Fitting a nanobody to a strand edge of RNA pyrophosphohydrolase

An exposed strand offers backbone groups for hydrogen bonding, but a binder that reaches them must also accommodate the oily and charged side chains alongside. That was the problem posed by this site on RNA pyrophosphohydrolase from Legionella pneumophila, where a strand runs into a loop near the end of a helix. All structures and binding effects described here came from computation rather than measurement.

Target sequence: MVIDRAGYRLNVGIILVNDSDRVFWGRRSGHDAWQFPQGGLAPGETAMQAMYRELHEEVGLDKGDVEILGSTRRWLKYRLPKQYLRHGSEPLVIGQKQKWYLLKLVTSEQKVRLDLSDSPEFDSWRWVDFHEPEQQVIFFKRQVYIQALKELEPLLKKERRTPYGLKRKRGNQRA

Starting nanobody: DVQLVESGGGLVQPGGSLRLSCAASESIVSSYAMAWYRQGPGEQRELVAVIFLGGKTRYADSVKGRFTISRDNAKNMVYLLMSNLRPEDTAVYYCNRYRLEPWGQGTQVTVSS

Predicted structure:
Amino acid sequence: MVIDRAGYRLNVGIILVNDSDRVFWGRRSGHDAWQFPQGGLAPGETAMQAMYRELHEEVGLDKGDVEILGSTRRWLKYRLPKQYLRHGSEPLVIGQKQKWYLLKLVTSEQKVRLDLSDSPEFDSWRWVDFHEPEQQVIFFKRQVYIQALKELEPLLKKERRTPYGLKRKRGNQRA
Amino acid sequence: DVQLVESGGGLVQPGGSLRLSCAASESIVSSYAMAWYRQGPGEQRELVAVIFLGGKTRYADSVKGRFTISRDNAKNMVYLLMSNLRPEDTAVYYCNRYRLEPWGQGTQVTVSS
């Protein structure tokens, strides 16, 4: 576990989308609570290494199953409510700071496996609308979810396939 | 807050080489899959190459084996090394984050005798 000087545990989150731009939404084992896949960095691990490890452990997917479209540019932080603090730990963990990765599934969703670990993080999963998790996640993660989804959403827009004859010869005038 | 500037184009003879550069705002190249696009005279814009986070690359069939995309996260640069150039590679070349329409000025590549 890697903790920064301010007491935030370094963590990664995974926003995995399918061809319909719906996101993987997992139910925590033994809880009526849903979340994105996430996990802390191990010592010496980069954020991307941690992301791939969590993808495998929690979702059963590997590098060949996904394309990484992007990540959040900054760490996004939340503080733990008082009741979630673990007394006696040193250093005291007061919250998490997370880097979020937007992944596109490029193989079959039948490859998703929740049972590769002896202690599965999830016991069920479904595809949901891209912004739906903002309304369902536990309250103290909500702002981080809003920020991550907002930052990464532009990357979901496919290159526009204009109908034949509508494609611009010099491209869009937005420049 | 995102800036992307293409450079390195020019006039080159068939069979020649060029390296294009895309200078990006801080953290853009390290945070996003990056792409090169091109648009030739009278043609539609097309995707040329992509480099994903994690290092996977993908190329248009017309350039596979001749072009190489690469990145330098520390310098916030994306490159397109173009080898064995042909007249049909003549185009304005643009960079952006993959899946976003380019909005820079681009850099002109002209392959002619």

Residues are numbered sequentially along each chain, not by an antibody scheme. At the start, the binder's CDR1 loop lay against target Leu69, Ser71 and Arg73, CDR2 against target Val66 through Gly70, and CDR3 against target Leu69, Pro154 and Leu155. Each trial was built on and compared with the template, the best design up to that point.

In the first trial, Ser30Asp/Ser31Gly was applied in CDR1, and contact with the target was predicted to weaken greatly. Binder Ser31 had made a backbone hydrogen bond with target Ser71, while Ser30 had no steady partner. The variant could not be placed reliably. Glycine may have loosened the loop, but the two substitutions could not be judged separately.

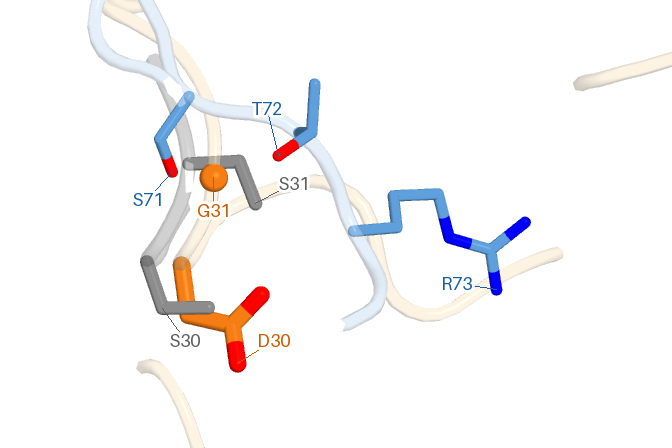
Ser30Asp/Ser31Gly near target Ser71, Thr72 and Arg73, with old side chains gray, new ones orange and target residues blue. These views use one predicted model apiece and draw its polar contacts as dashes; some don't hold up in repeat predictions, and the text doesn't count them.

After Ser31Asp alone, the binder was expected to bind more loosely. The aspartate kept the backbone bond to target Ser71 and added a salt bridge to target Lys99, but the binder shifted. Its hydrogen bonds from Glu26 and Ser27 to target Arg73 gave way to a Glu26 salt bridge, and framework Tyr37 left target Glu159. New charge pairs apparently did not repay the rearrangement.

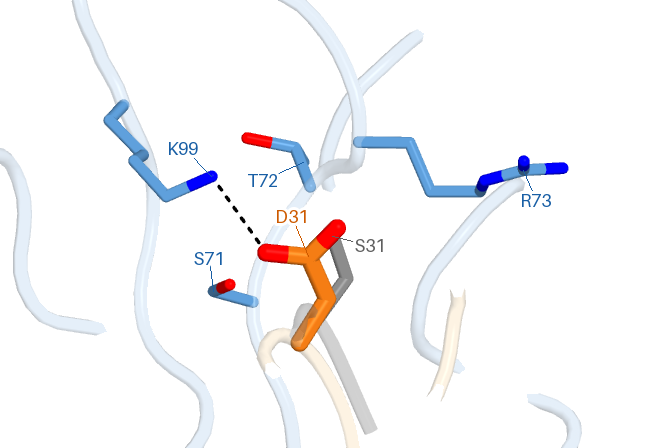
Ser31Asp with target Ser71, Arg73 and Lys99.

The Arg99Trp substitution in CDR3 reduced predicted affinity. The arginine had rested against target Leu69 and Leu155, close to the like charge of target Lys104. Tryptophan removed that repulsion but lay against target Glu159 instead of the leucines, and the pose moved. The rigid ring may have been too bulky here.

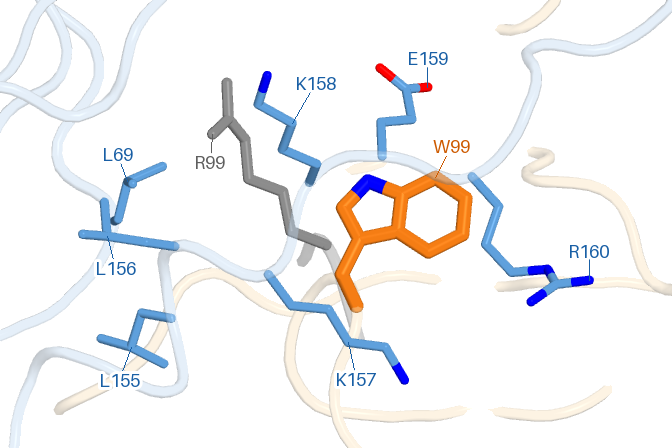
Arg99Trp with target Leu69, Leu155 and Glu159.

With Ser30Gly/Phe52Ile applied, modelled contact with the target weakened sharply. Binder Phe52, in CDR2, had leaned on target Glu67, and the variant had no dependable pose to compare. Losing the ring, making CDR1 more flexible, or both could have been responsible.

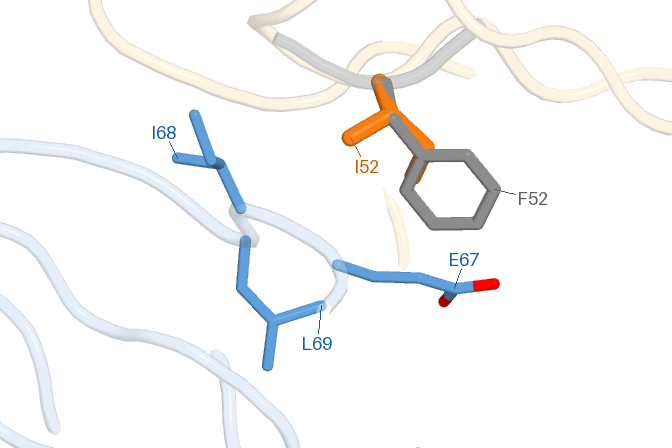
Phe52Ile with target Glu67, Ile68 and Leu69.

After Glu101Asp in CDR3, the binder was predicted to bind about as before. Both acids only grazed target Arg160, so shortening the side chain probably had little to disturb. The pose shifted and binder Tyr37 left target Glu159, at no evident cost. The template was kept.

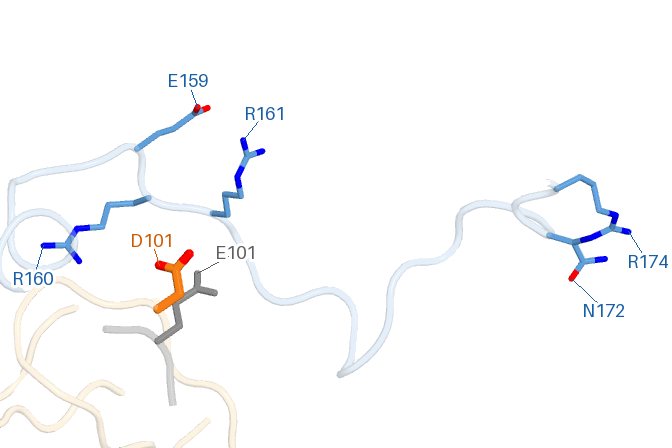
Glu101Asp with target Glu159, Arg160 and Arg161.

The Arg58Lys substitution in CDR2 was neutral for computed affinity and was not carried forward. Lysine preserved the arginine's salt bridge to target Glu67, suggesting that the positive charge mattered more than the shape of the group carrying it.

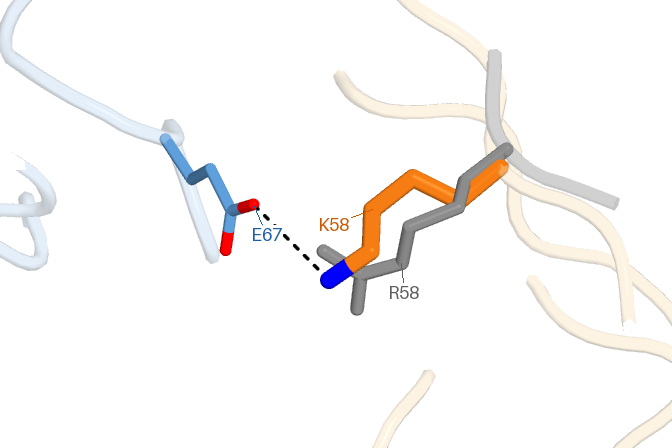
Arg58Lys with target Glu67.

When Ser30His/Ser31Glu was applied, contact was expected to weaken greatly. No trustworthy pose emerged, leaving the fate of the backbone bond to target Ser71 unknown. Both acids tried at binder position 31 had now fared poorly, as had every pair that altered Ser30, so either substitution might have been at fault.

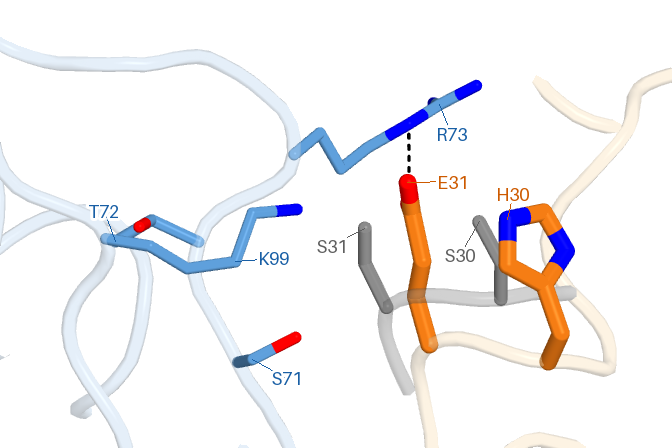
Ser30His/Ser31Glu with target Ser71, Arg73 and Lys99.

After Tyr98Ala in CDR3, the binder was predicted to bind far more loosely. The tyrosine had packed against target Leu69, and without it the binder found no convincing placement. A methyl group cannot cover a leucine as an aromatic ring can, so this contact probably served as an anchor, although the ring may also have supported its own loop.

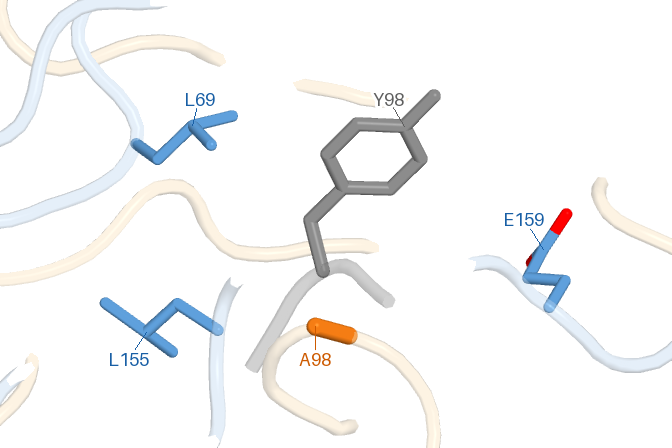
Tyr98Ala laid onto the earlier design's pose, with target Leu69, Leu155 and Glu159.

The Ser31Asn/Glu101Asp pair enhanced predicted affinity and became the template. Binder Asn31 retained the backbone bond to target Ser71, added another hydrogen bond to it and packed against target Arg73. Binder Asp101 had no steady partner, and in the shifted pose Tyr37 and Arg99 left target Glu159 and Leu69, respectively. Since Glu101Asp alone had been neutral, the gain probably came from asparagine, which resembles aspartate in size but is uncharged and can donate hydrogen bonds.

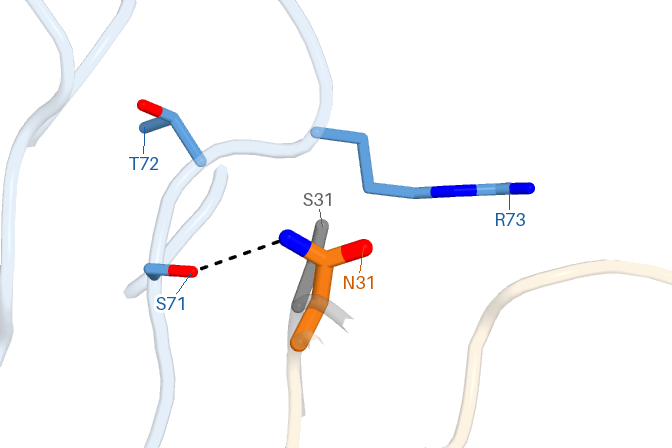
Ser31Asn with target Ser71, Thr72 and Arg73.

When Tyr32Phe was applied in CDR1, contact was predicted to persist essentially unchanged. Either ring lay against target Arg73 and Leu155, so the hydroxyl appeared dispensable. The template kept its tyrosine.

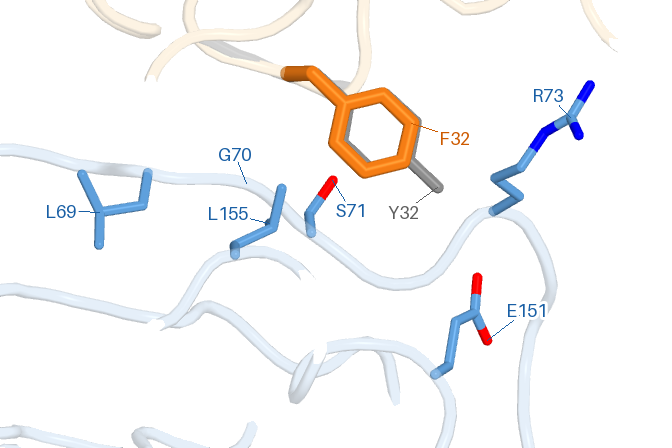
Tyr32Phe with target Arg73, Glu151 and Leu155.

After Pro102Asp in CDR3, the binder was expected to bind tighter, and the substitution was carried forward. Neither residue touched the target steadily. Elsewhere, binder Asn31 gained a hydrogen bond to target Lys99, and binder Arg99 lost its packing against target Leu155. Replacing proline may have let the loop settle differently, but the contacts offered no direct explanation.

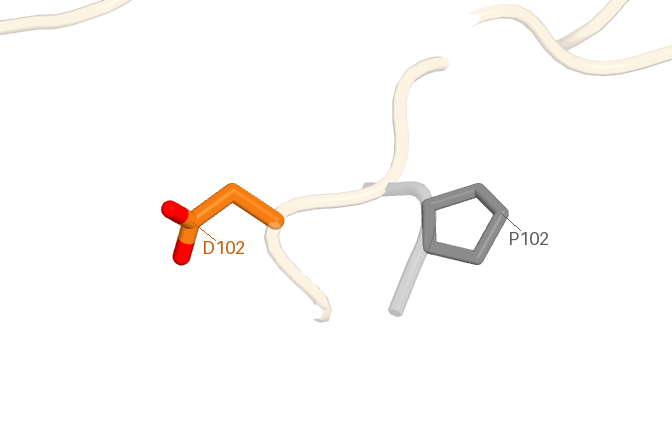
Pro102Asp, with the old binder laid onto the new pose and no target residue near enough to draw.

The Arg99Asn substitution raised computed affinity and joined the template. Arginine had by then been touching target Leu69 and Lys157 and hydrogen bonding to the backbone of target Leu155, still near target Lys104. As the pose shifted, asparagine kept only the hydrogen bond. Tryptophan had also removed the charge, so the benefit plausibly lay in relieving repulsion with a small polar group that could still bond to the backbone.

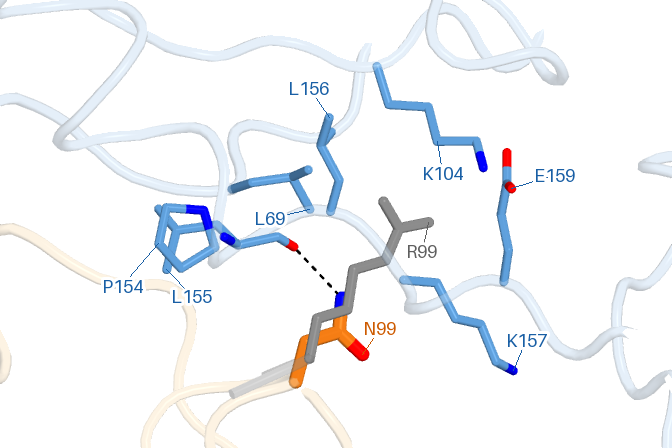
Arg99Asn with target Leu69, Lys104, Leu155 and Lys157.

When Asn31Phe/Phe52His was applied, modelled contact weakened. Binder Phe31 kept the backbone bond and lay against target Thr72 and Arg73, but lost the side-chain hydrogen bonds to target Ser71 and Lys99. Binder His52 gained a hydrogen bond to target Glu67 while giving up the packing that Phe52 now made with target Ile68 and Leu69. Either trade could have caused the decline.

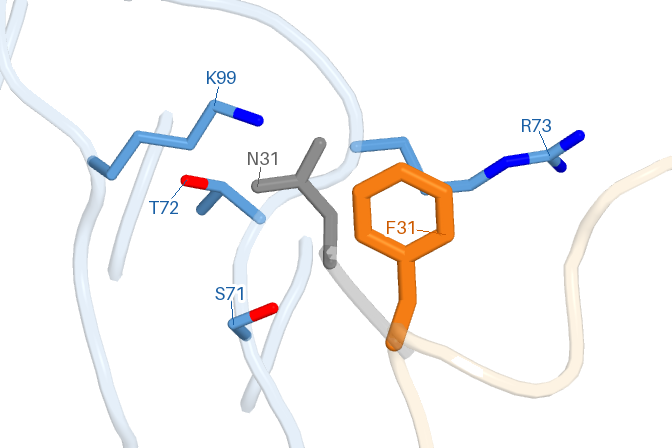
Asn31Phe with target Ser71, Thr72, Arg73 and Lys99.

After Arg58Trp, the binder was predicted to bind much more loosely. The salt bridge to target Glu67 vanished, and the ring settled against target Pro163. The pose moved, breaking a backbone hydrogen bond between binder Leu53 and target Ile68. The charge pair may therefore have helped hold CDR2 along the strand.

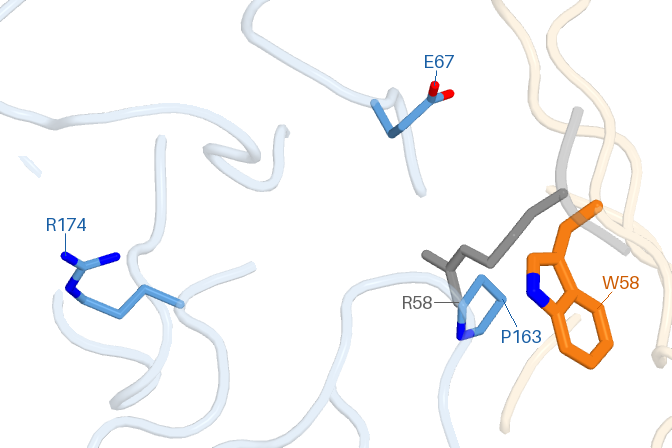
Arg58Trp with target Glu67, Pro163 and Arg174.

The Leu53Ile substitution in CDR2 lowered predicted affinity. Isoleucine still packed against target Ile68 and Gly70, but the backbone bond to Ile68 was lost. Isoleucine branches one carbon nearer the main chain than leucine, which may have hindered the close approach of the two backbones.

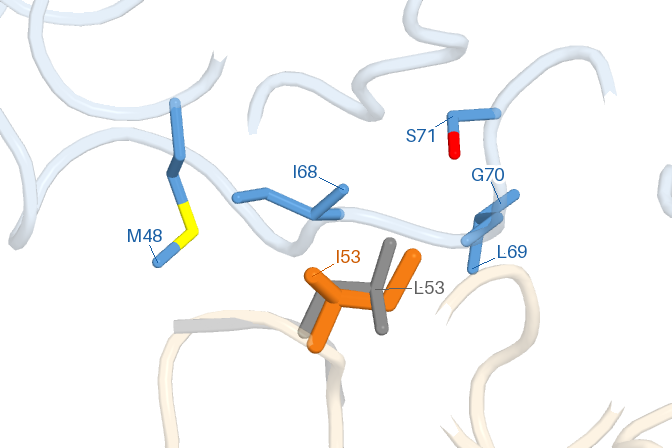
Leu53Ile with target Met48, Ile68 and Gly70.

With Asn31His applied, contact was expected to remain about the same, and the template kept asparagine. Histidine held the backbone bond to target Ser71 and packed against Ser71 and Arg73, without the side-chain hydrogen bonds. In the shifted pose, binder Asn99 reached target Leu156 and binder Glu26 lost its bond to target Arg73. Asparagine's particular hydrogen bonds thus seemed replaceable by packing.

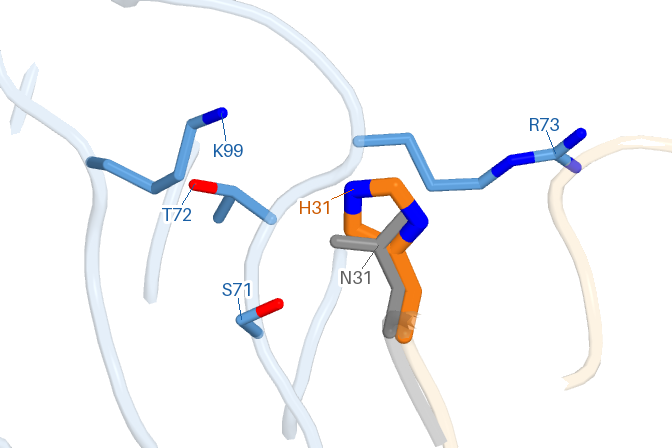
Asn31His with target Ser71, Arg73 and Lys99.

After Arg58Leu, the binder was modelled as binding more loosely. Leucine only brushed target Glu67, and binder Leu53 again lost its backbone bond to target Ile68. With lysine tolerated and both uncharged replacements penalized, positive charge appeared to be what this position needed.

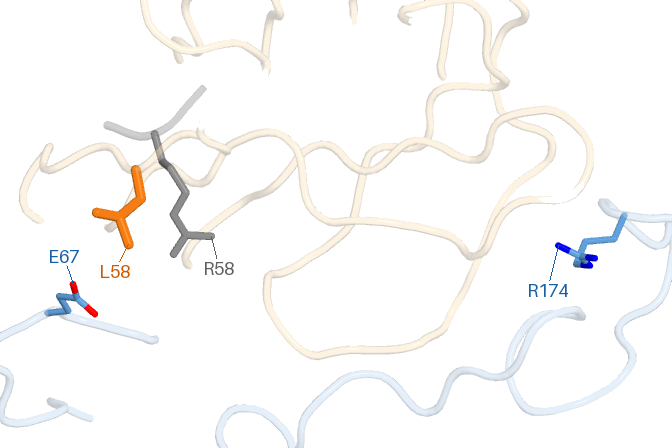
Arg58Leu with target Glu67 and Arg174.

The Phe52Tyr substitution reduced computed affinity. The tyrosine hydrogen bonded to target Glu67 and still lay against Glu67 and Leu69, but no longer against Ile68. As in the histidine variant, a new polar bond came with lost nonpolar packing, apparently a poor exchange.

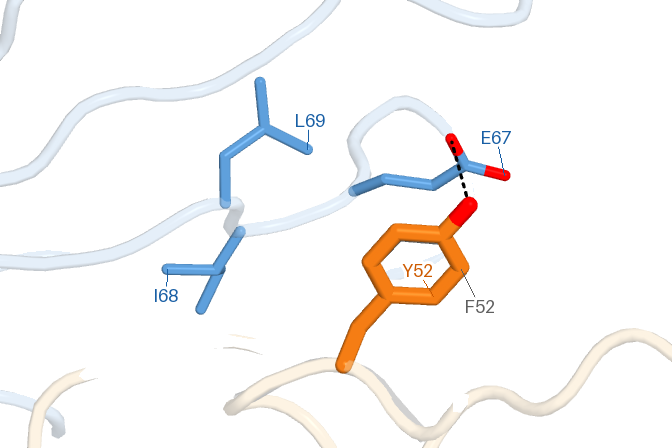
Phe52Tyr with target Glu67, Ile68 and Leu69.

The best design overall carried Ser31Asn/Arg99Asn/Glu101Asp/Pro102Asp and was predicted to bind far better than the starting nanobody. Its interface was modelled with confidence and included a salt bridge from binder Asp101 to target Lys158.

Final sequence: DVQLVESGGGLVQPGGSLRLSCAASESIVSNYAMAWYRQGPGEQRELVAVIFLGGKTRYADSVKGRFTISRDNAKNMVYLLMSNLRPEDTAVYYCNRYNLDDWGQGTQVTVSS

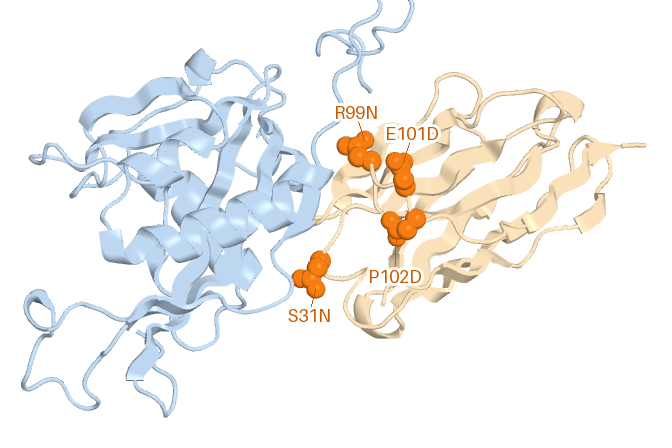
The whole final complex, with the target pale blue, the binder pale orange and side chains that differ from the start as orange spheres.

The predictions favored a binder that paired its backbone with the target strand, through binder positions 31, 33 and 53 to target Ser71, Leu69 and Ile68, respectively. Around those bonds they favored Tyr98 over target Leu69, Phe52 across target Glu67 to Leu69, leucine at 53, and either tyrosine or phenylalanine at 32 against target Arg73 and Leu155. The preferred polar residues on the binder were asparagine or histidine at 31, arginine or lysine at 58 facing target Glu67, and a small neutral amide at 99 for the backbone of target Leu155. Aspartate also did better than proline at 102, for unclear reasons.

They disfavored an acid at binder position 31, a hydroxyl on the ring at 52, branching beside the backbone at 53, loss of charge at 58, truncation at 98, and a bulky or positive residue at 99. Changes to Ser30 remained suspect, though never tested alone. An added hydrogen bond or salt bridge was no guarantee of a predicted gain when it displaced existing contacts.